# Side-chain replacements in a minibinder against a CRAL-TRIO domain protein

The target is a CRAL-TRIO domain-containing protein from Pancrustacea, and the sequence used here may be just one domain of it. The site spans helices, strands and loops, mixing aromatic and aliphatic side chains with several lysines. A 63-residue minibinder meets it with two helices.

Target sequence: MKKARYERLLRRAKTEDLTEVSGIGCLYQSGVDRLGRPVVVFVGKWFPFNKINLDKALLYLIMLLDPIVKGDYVIAYFHTLTSNSNYPSFSWLKDVYNVLPYKYKKNLKAFYIMMTWWFTTFMAPAIKQKVHSLPGVEYLYTVMSPDQLEIPAFITEYDMTINGIRYFQPGAPT

Starting binder: PPSSGFLSLYQALLLLLLIVYDALAREGGAAARAEAREVKRFIKEVKREKRREERRVRRRRRR

This is the structural model for those sequences.
């Protein structure tokens, strides 16, 4: 039953015009990592959750990822400078979680998350601790060549502002 | 010891759900609190599925 629904969604994705989603540029494959695994990038700031056709967003996600998830793959999610208008609703997240076949879970080998420090200022302490332990963008360069990683300039500029300040301060932050 | 910057799918999903939960808790109001309770319940379901998946992986590694 779940597999049948997924296959119907995949067939629709191949026949519908999804350019209103693909043209945003918030979800795409950015080459491969140093192990040859496809890297999927999601730019949270650019996802217009409250204004986009969410059915088409799911169809585009499936169309892009279906051929990729047949083998090992990696996701890089950039939460940098996202706001309330960019947050996916819980109901949509749950629908995505429930509709995707097991190969999406099985073959995901790494998930990178980039967060803004401003967002973490208001989080519960346990969440803050996890987010603060996440590396900056420079860790992506250790797992993929810089010429393979295509991310918007605002992300690297923001990361340099935050991490550059910390690297120059005496007595490294804890 | 985990490698820097990488999470399993379940770790990433749980982190994102906690972020959503925290945002709802800060918003306040009856509707936001109701949705936050549903998110917390779903977090528990994801944790149970993660444990089931870990058992499946261990069984496949054994002959």
């Amino acid at each position: 039953m779940k597999k049948a629904r997924y296959e119907r969604l995949l067939r629709r994705a191949k026949t519908e015009d999804l350019t209103e989603v693909s043209g945003i540029g918030c979800l795409y494959q950015s080459g491969v990592d140093r192990l040859g695994r496809p890297v999927v990038v999601f730019v949270g700031k650019w996802f217009p959750f409250n204004k986009i056709n969410l059915d088409k967003a799911l169809l585009y996600l499936i169309m892009l990822l279906d051929p990729i998830v047949k083998g090992d793959y990696v996701i890089a999610y950039f939460h940098t400078l996202t706001s309330n208008s960019n947050y996916p609703s819980f109901s949509w997240l749950k629908d995505v979680y429930n509709v995707l076949p097991y190969k999406y879970k099985k073959n995901l080998k790494a998930f990178y998350i980039m967060m803004t420090w401003w967002f973490t200022t208001f989080m519960a302490p346990a969440i803050k601790q996890k987010v603060h332990s996440l590396p900056g963008v420079e860790y992506l360069y250790t797992v993929m060549s810089p010429d393979q990683l295509e991310i918007p300039a605002f992300i690297t500029e923001y990361d340099m502002t935050i991490n550059g300040i910390r690297y120059f301060q005496p007595g490294a932050p804890t | 010891p985990p490698s820097s910057g990488f999470l399993s799918l379940y770790q990433a999903l749980l982190l994102l759900l906690l972020i959503v939960y925290d945002a709802l808790a800060r918003e306040g109001g009856a509707a936001a609190r109701a949705e936050a309770r549903e998110v917390k319940r779903f977090i528990k379901e994801v944790k149970r599925e993660k444990r089931r998946e870990e058992r499946r992986v261990r069984r496949r590694r054994r002959r």

All structures and binding effects described here are predicted by computation, and none has been measured in a laboratory.

## L18F and F42A

Following L18F and F42A, the complex shows impaired predicted binding. In the starting binder, Leu18 on the first helix rests against target Ile127, while Phe42 on the second lies against target Phe90, Lys94 and Tyr97. Losing that ring is a plausible cost, but the candidate cannot be placed reliably, and either replacement could be responsible.

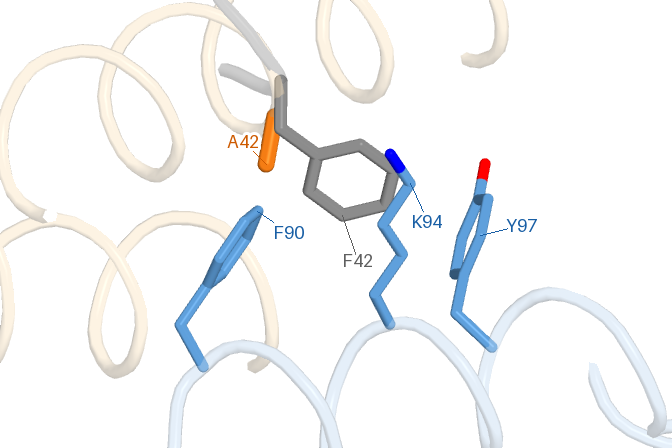
F42A overlaid on the earlier pose, with the old side chain gray, the new one orange, and target Phe90, Lys94 and Tyr97 blue. Each close-up shows one of several predicted models, with close polar atoms joined by dashes; the text goes by what most predictions agree on, which may be fewer bonds.

## S4N, G5K and A23V

With S4N, G5K and A23V, predicted affinity stays about where it was. Binder positions 4 and 5 only graze the target before and after. Binder Val23 loses alanine's contact with target Tyr87, while binder Ala12 gains one with target Ile113, so small changes may cancel. The starting design stays.

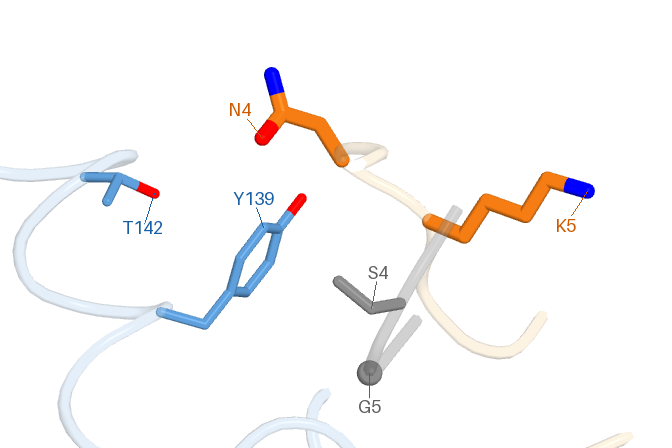
G5K and S4N near target Tyr139 and Thr142, with the old binder overlaid on the new pose.

## G5P, R26Y and F42A

The modelled interaction suffers in the G5P, R26Y and F42A candidate, which has no dependable pose. It gives up binder Arg26, which hydrogen-bonds to the backbone of target Phe122, and again removes the binder's Phe42 ring. Suspicion falls on F42A, though it is never tested alone.

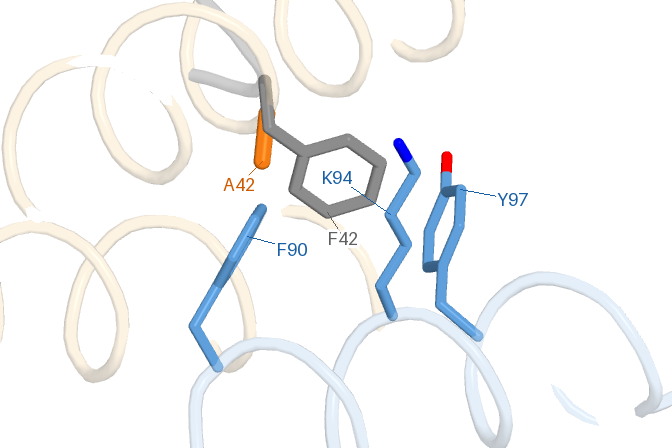
F42A overlaid on the earlier pose, beside target Phe90, Lys94 and Tyr97.

## L9F and Q11N

Following L9F and Q11N, predicted binding improves greatly. On the binder's first helix, Phe9 keeps leucine's contacts with target Lys105 and Leu108 and also reaches Tyr97. Binder Asn11 lies against target Lys130 and hydrogen-bonds to its backbone, where glutamine had no steady partner.

The binder shifts, and its Arg26 lets go of target Phe122. Aromatic packing and the new hydrogen bond could both contribute, and the pair is carried forward in the best design so far.

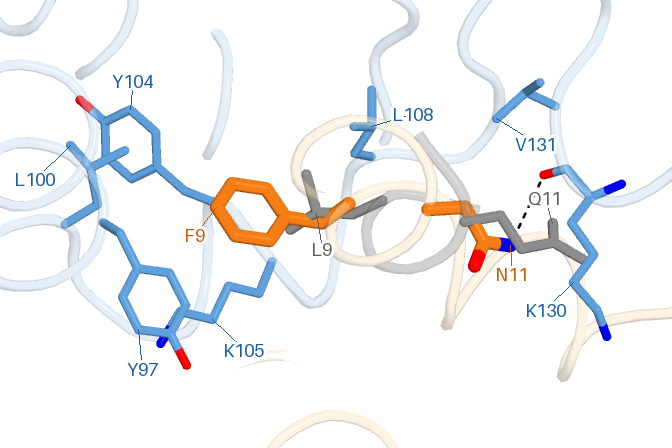
L9F and Q11N among target Tyr97, Lys105, Leu108 and Lys130.

## F9Y, E53L and R56V

With F9Y, E53L and R56V, predicted affinity falls sharply, and no reliable pose emerges. Tyrosine would bring a hydroxyl into the largely nonpolar surroundings of binder Phe9. Leucine cannot reproduce the hydrogen bond from binder Glu53 to target Tyr102, a residue that binder Arg56 only brushes. The possible costs cannot be separated.

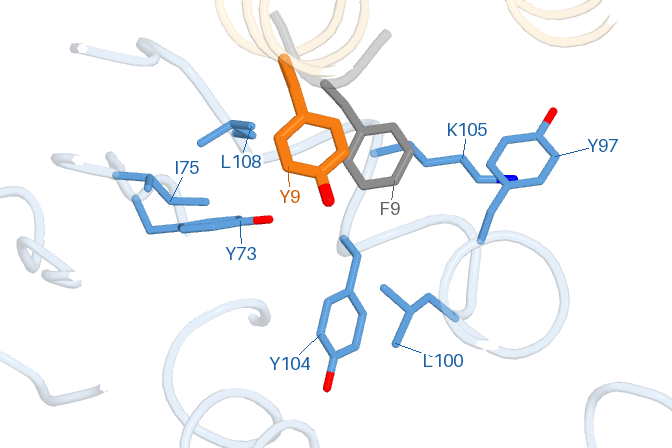
F9Y overlaid on the earlier pose, among target Tyr97, Leu100, Tyr104, Lys105 and Leu108.

## F9I

The computed interaction suffers badly with F9I alone. Where binder Phe9 touches target Tyr97, Lys105 and Leu108, isoleucine keeps only Leu108. Hydrophobicity is apparently not enough: the short, branched side chain seems to lack the reach and flat face of the ring.

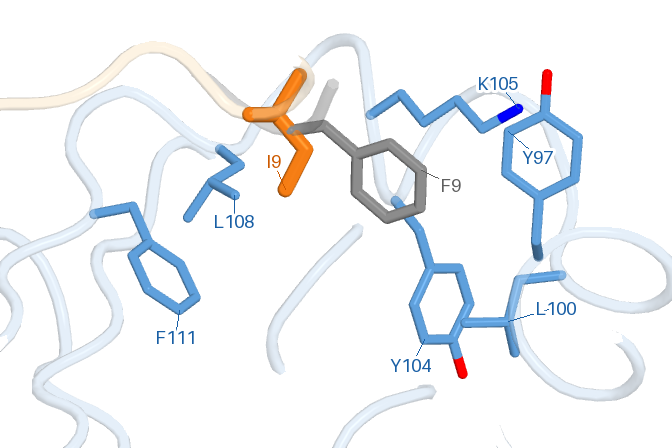
F9I beside target Tyr97, Lys105 and Leu108.

## L13M

Following L13M, the complex shows much better predicted binding. Binder residue 13, a helical turn from Phe9, touches target Tyr97 either way. The gains appear nearby, where binder Phe9 adds target Tyr104, and binder Glu49 picks up packing and a hydrogen bond with target Tyr97. Flexible, unbranched methionine may let both helices settle around that tyrosine. This becomes the best design so far.

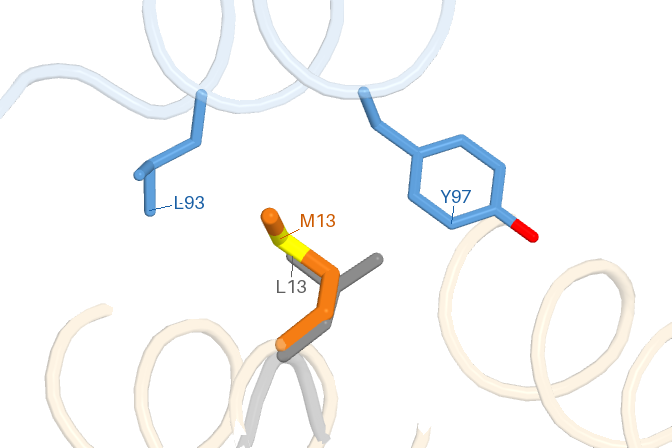
L13M beside target Leu93 and Tyr97.

## L18H

With L18H, expected affinity drops steeply. Binder Leu18 makes a nonpolar contact with target Ile127, and the more polar histidine may serve poorly in this version of the binder. The candidate yields no trustworthy pose in which to check that idea.

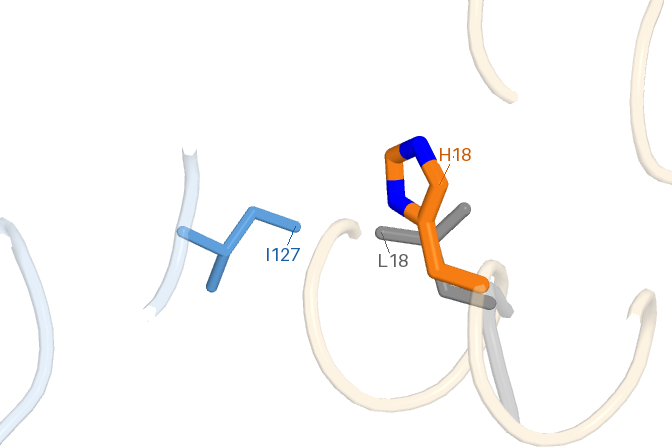
L18H overlaid on the earlier pose, next to target Ile127.

## S8A

The predicted interaction is essentially unaffected by S8A. Binder Ala8 keeps serine's contacts with target Leu108 and Ala110 and adds Lys109 and Lys130, while binder Glu53 loses its packing against target Tyr102. The hydroxyl seems dispensable, but its removal brings no advantage, and serine stays.

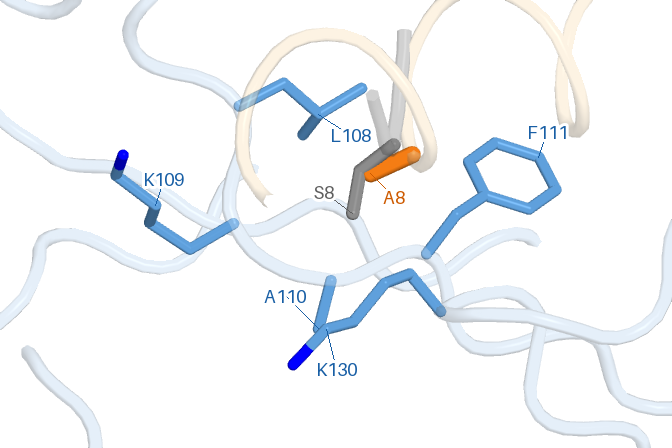
S8A among target Leu108, Lys109, Ala110 and Lys130.

## F9L, M13I and K50R

Following F9L, M13I and K50R, modelled binding is impaired. Binder Leu9 loses the ring's contacts with target Tyr97 and Leu100, although binder Ile13 still touches that tyrosine. Binder Arg50 brings its positive charge close to target Lys130. Thinner packing and repulsion are both reasonable explanations.

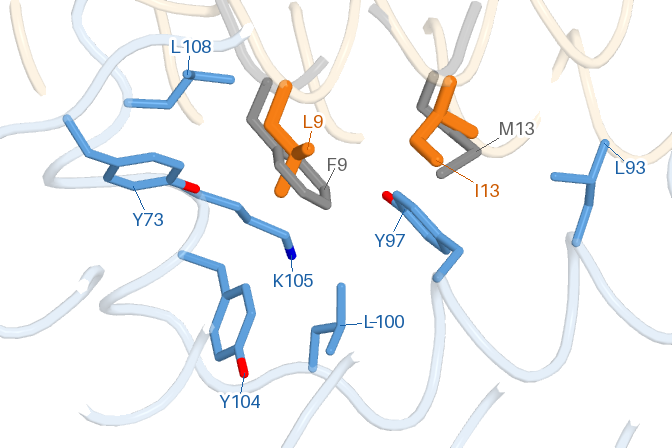
F9L and M13I near target Tyr97, Leu100, Tyr104, Lys105 and Leu108.

## L15F

With L15F, computed affinity holds roughly level. Binder Leu15 already meets target Ile113, Ile127 and Val131, and the ring adds Tyr77, Phe111 and Met115. However, binder Leu16 loses target Tyr77, so the extra bulk may mostly redistribute packing. Leucine is retained.

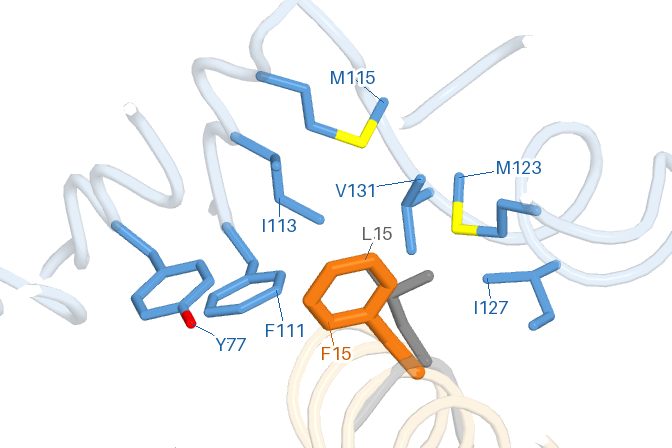
L15F among target Tyr77, Phe111, Ile113, Met115, Ile127 and Val131.

## F9L, E35R and E38F

The predicted interaction suffers severely with F9L, E35R and E38F. Both binder glutamates lie on the second helix against target Phe90, but where their replacements sit is uncertain, as is the whole pose. The result fits a preference for binder Phe9 without isolating it.

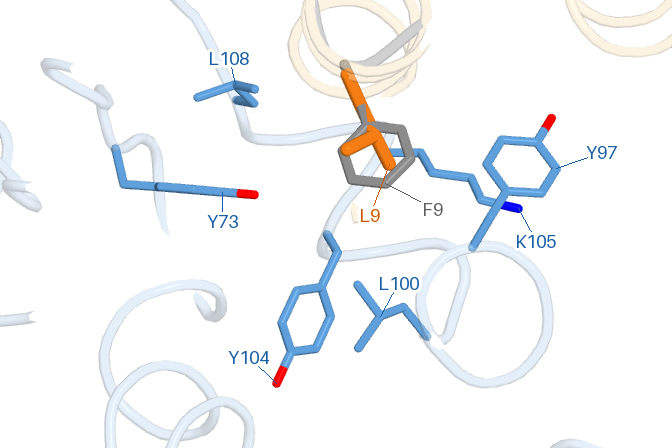
F9L overlaid on the earlier pose, among target Tyr97, Leu100, Tyr104, Lys105 and Leu108.

## E35D, V46A and E49L

Following E35D, V46A and E49L, predicted binding is greatly impaired, and the binder's placement is doubtful. Aspartate shortens a binder side chain that touches target Phe90, and alanine trims one that touches target Tyr97. Leucine can make neither binder Glu49's hydrogen bond to target Tyr97 nor its salt bridge to target Lys105. The second helix may be losing several supports at once.

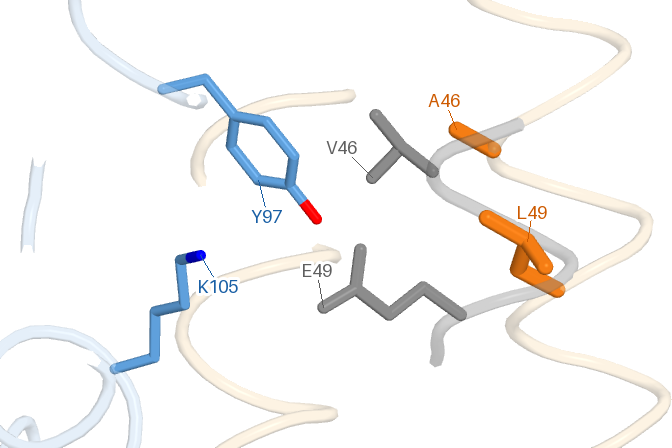
E49L and V46A beside target Tyr97 and Lys105.

## L14E and V46N

With L14E and V46N, modelled affinity falls. Binder Glu14 forms a salt bridge with target Lys130, where leucine only skimmed target Ile127, and binder Asn46 adds a hydrogen bond to target Tyr97. Yet binder Tyr10 and Glu49 lose packing against that tyrosine, and binder Phe9 loses target Tyr104. The polar gains probably fail to repay the lost packing and the cost of shedding water.

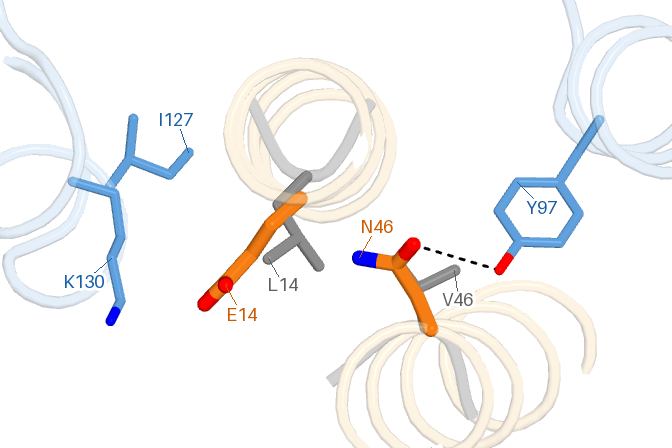
V46N and L14E with target Tyr97, Ile127 and Lys130.

## L17I, E35L and E49Q

The interaction is predicted to suffer heavily with L17I, E35L and E49Q. Binder Leu17 and Glu35 approach target Phe90 from different helices, and both change shape here. Glutamine also removes the charge that pairs binder residue 49 with target Lys105. Without a credible pose, the cause remains open.

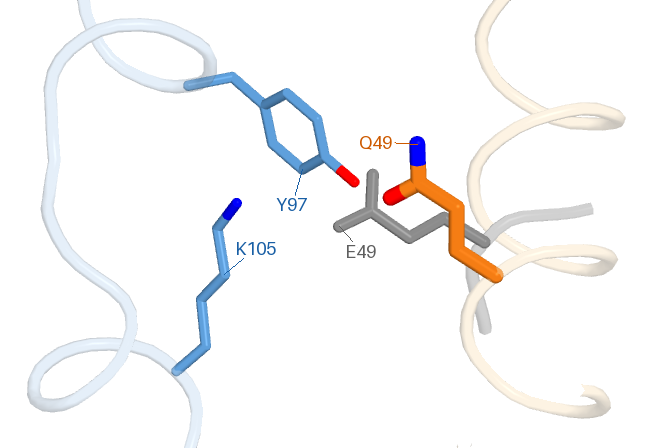
E49Q overlaid on the earlier pose, beside target Tyr97 and Lys105.

## L18H, V20A and E49D

Following L18H, V20A and E49D, predicted binding improves. Binder His18 keeps the contact with target Ile127. Binder Ala20 gives up valine's contact with target Phe90, and the backbone of binder Leu16 gains a hydrogen bond to target Tyr87. Binder Asp49 still hydrogen-bonds to target Tyr97 but loses the salt bridge to target Lys105.

L18H alone was strongly unfavorable, so context matters. A smaller residue at binder position 20 might let the helix reseat, but the contacts do not really explain the reversal. All three replacements enter the best design so far.

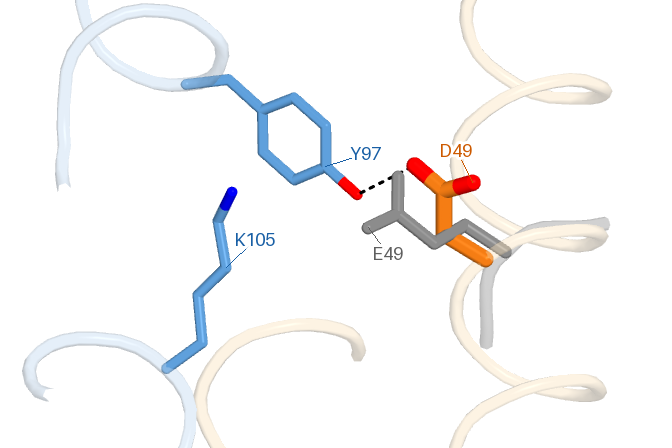
E49D beside target Tyr97 and Lys105.

## L15F alongside His18, Ala20 and Asp49

With L15F in this new background, predicted affinity again stays about the same. The binder's ring keeps target Ile113, Ile127 and Val131 and adds Met115 and Met123. Leucine appears to cover this patch adequately, and it stays.

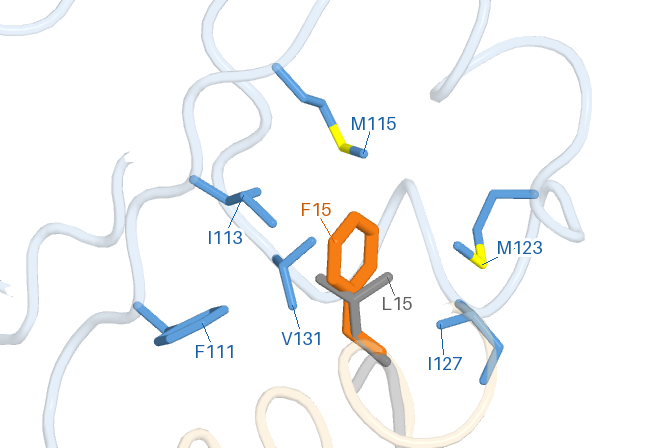
L15F among target Ile113, Met115, Met123, Ile127 and Val131.

## V39P

The modelled interaction suffers with V39P. Binder residue 39 still touches target Phe90, and binder Glu38 even gains a salt bridge to target Lys94, so the contacts do not account for the decline. Proline lacks a backbone amide hydrogen and may strain the second helix.

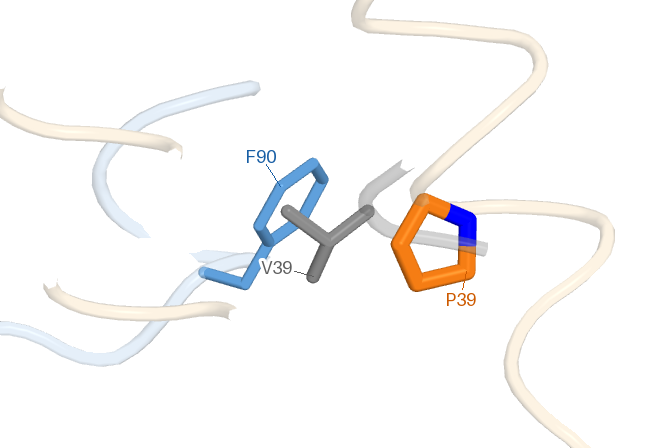
V39P next to target Phe90.

## The design with L9F, Q11N, L13M, L18H, V20A and E49D

The best design overall carries these six replacements. It is predicted to bind far better than the starting design, and its interface is modelled with confidence.

Final binder: PPSSGFLSFYNAMLLLLHIAYDALAREGGAAARAEAREVKRFIKEVKRDKRREERRVRRRRRR

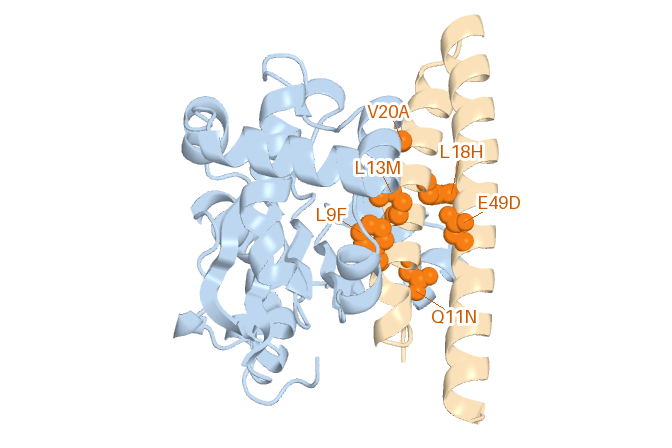
The whole final complex, with the target pale blue, the binder pale orange, and side chains that differ from the start as orange spheres.

## What this target wants from a binder

The predictions favor close packing around target Tyr97. On the binder's first helix, that means phenylalanine at 9, reaching toward target Leu100, Tyr104, Lys105 and Leu108, and methionine at 13. The second helix contributes Phe42, Val46 and a hydrogen-bonding carboxylate at 49, though the evidence for these comes from combined replacements.

Elsewhere, binder Leu17 and Val39 cover target Phe90, and either leucine or phenylalanine at binder position 15 suits the patch around target Ile113. Binder Asn11, favored together with Phe9, supplies a short polar link to the backbone of target Lys130. Binder His18 is favored only in the company of Ala20 and Asp49.

The predictions argue against a smaller aliphatic residue at binder position 9, proline at 39, and combinations that strip the ring from 42 or the charge from 49. They also give no reason to pursue extra contacts or polar bonds at the expense of packing around target Tyr97.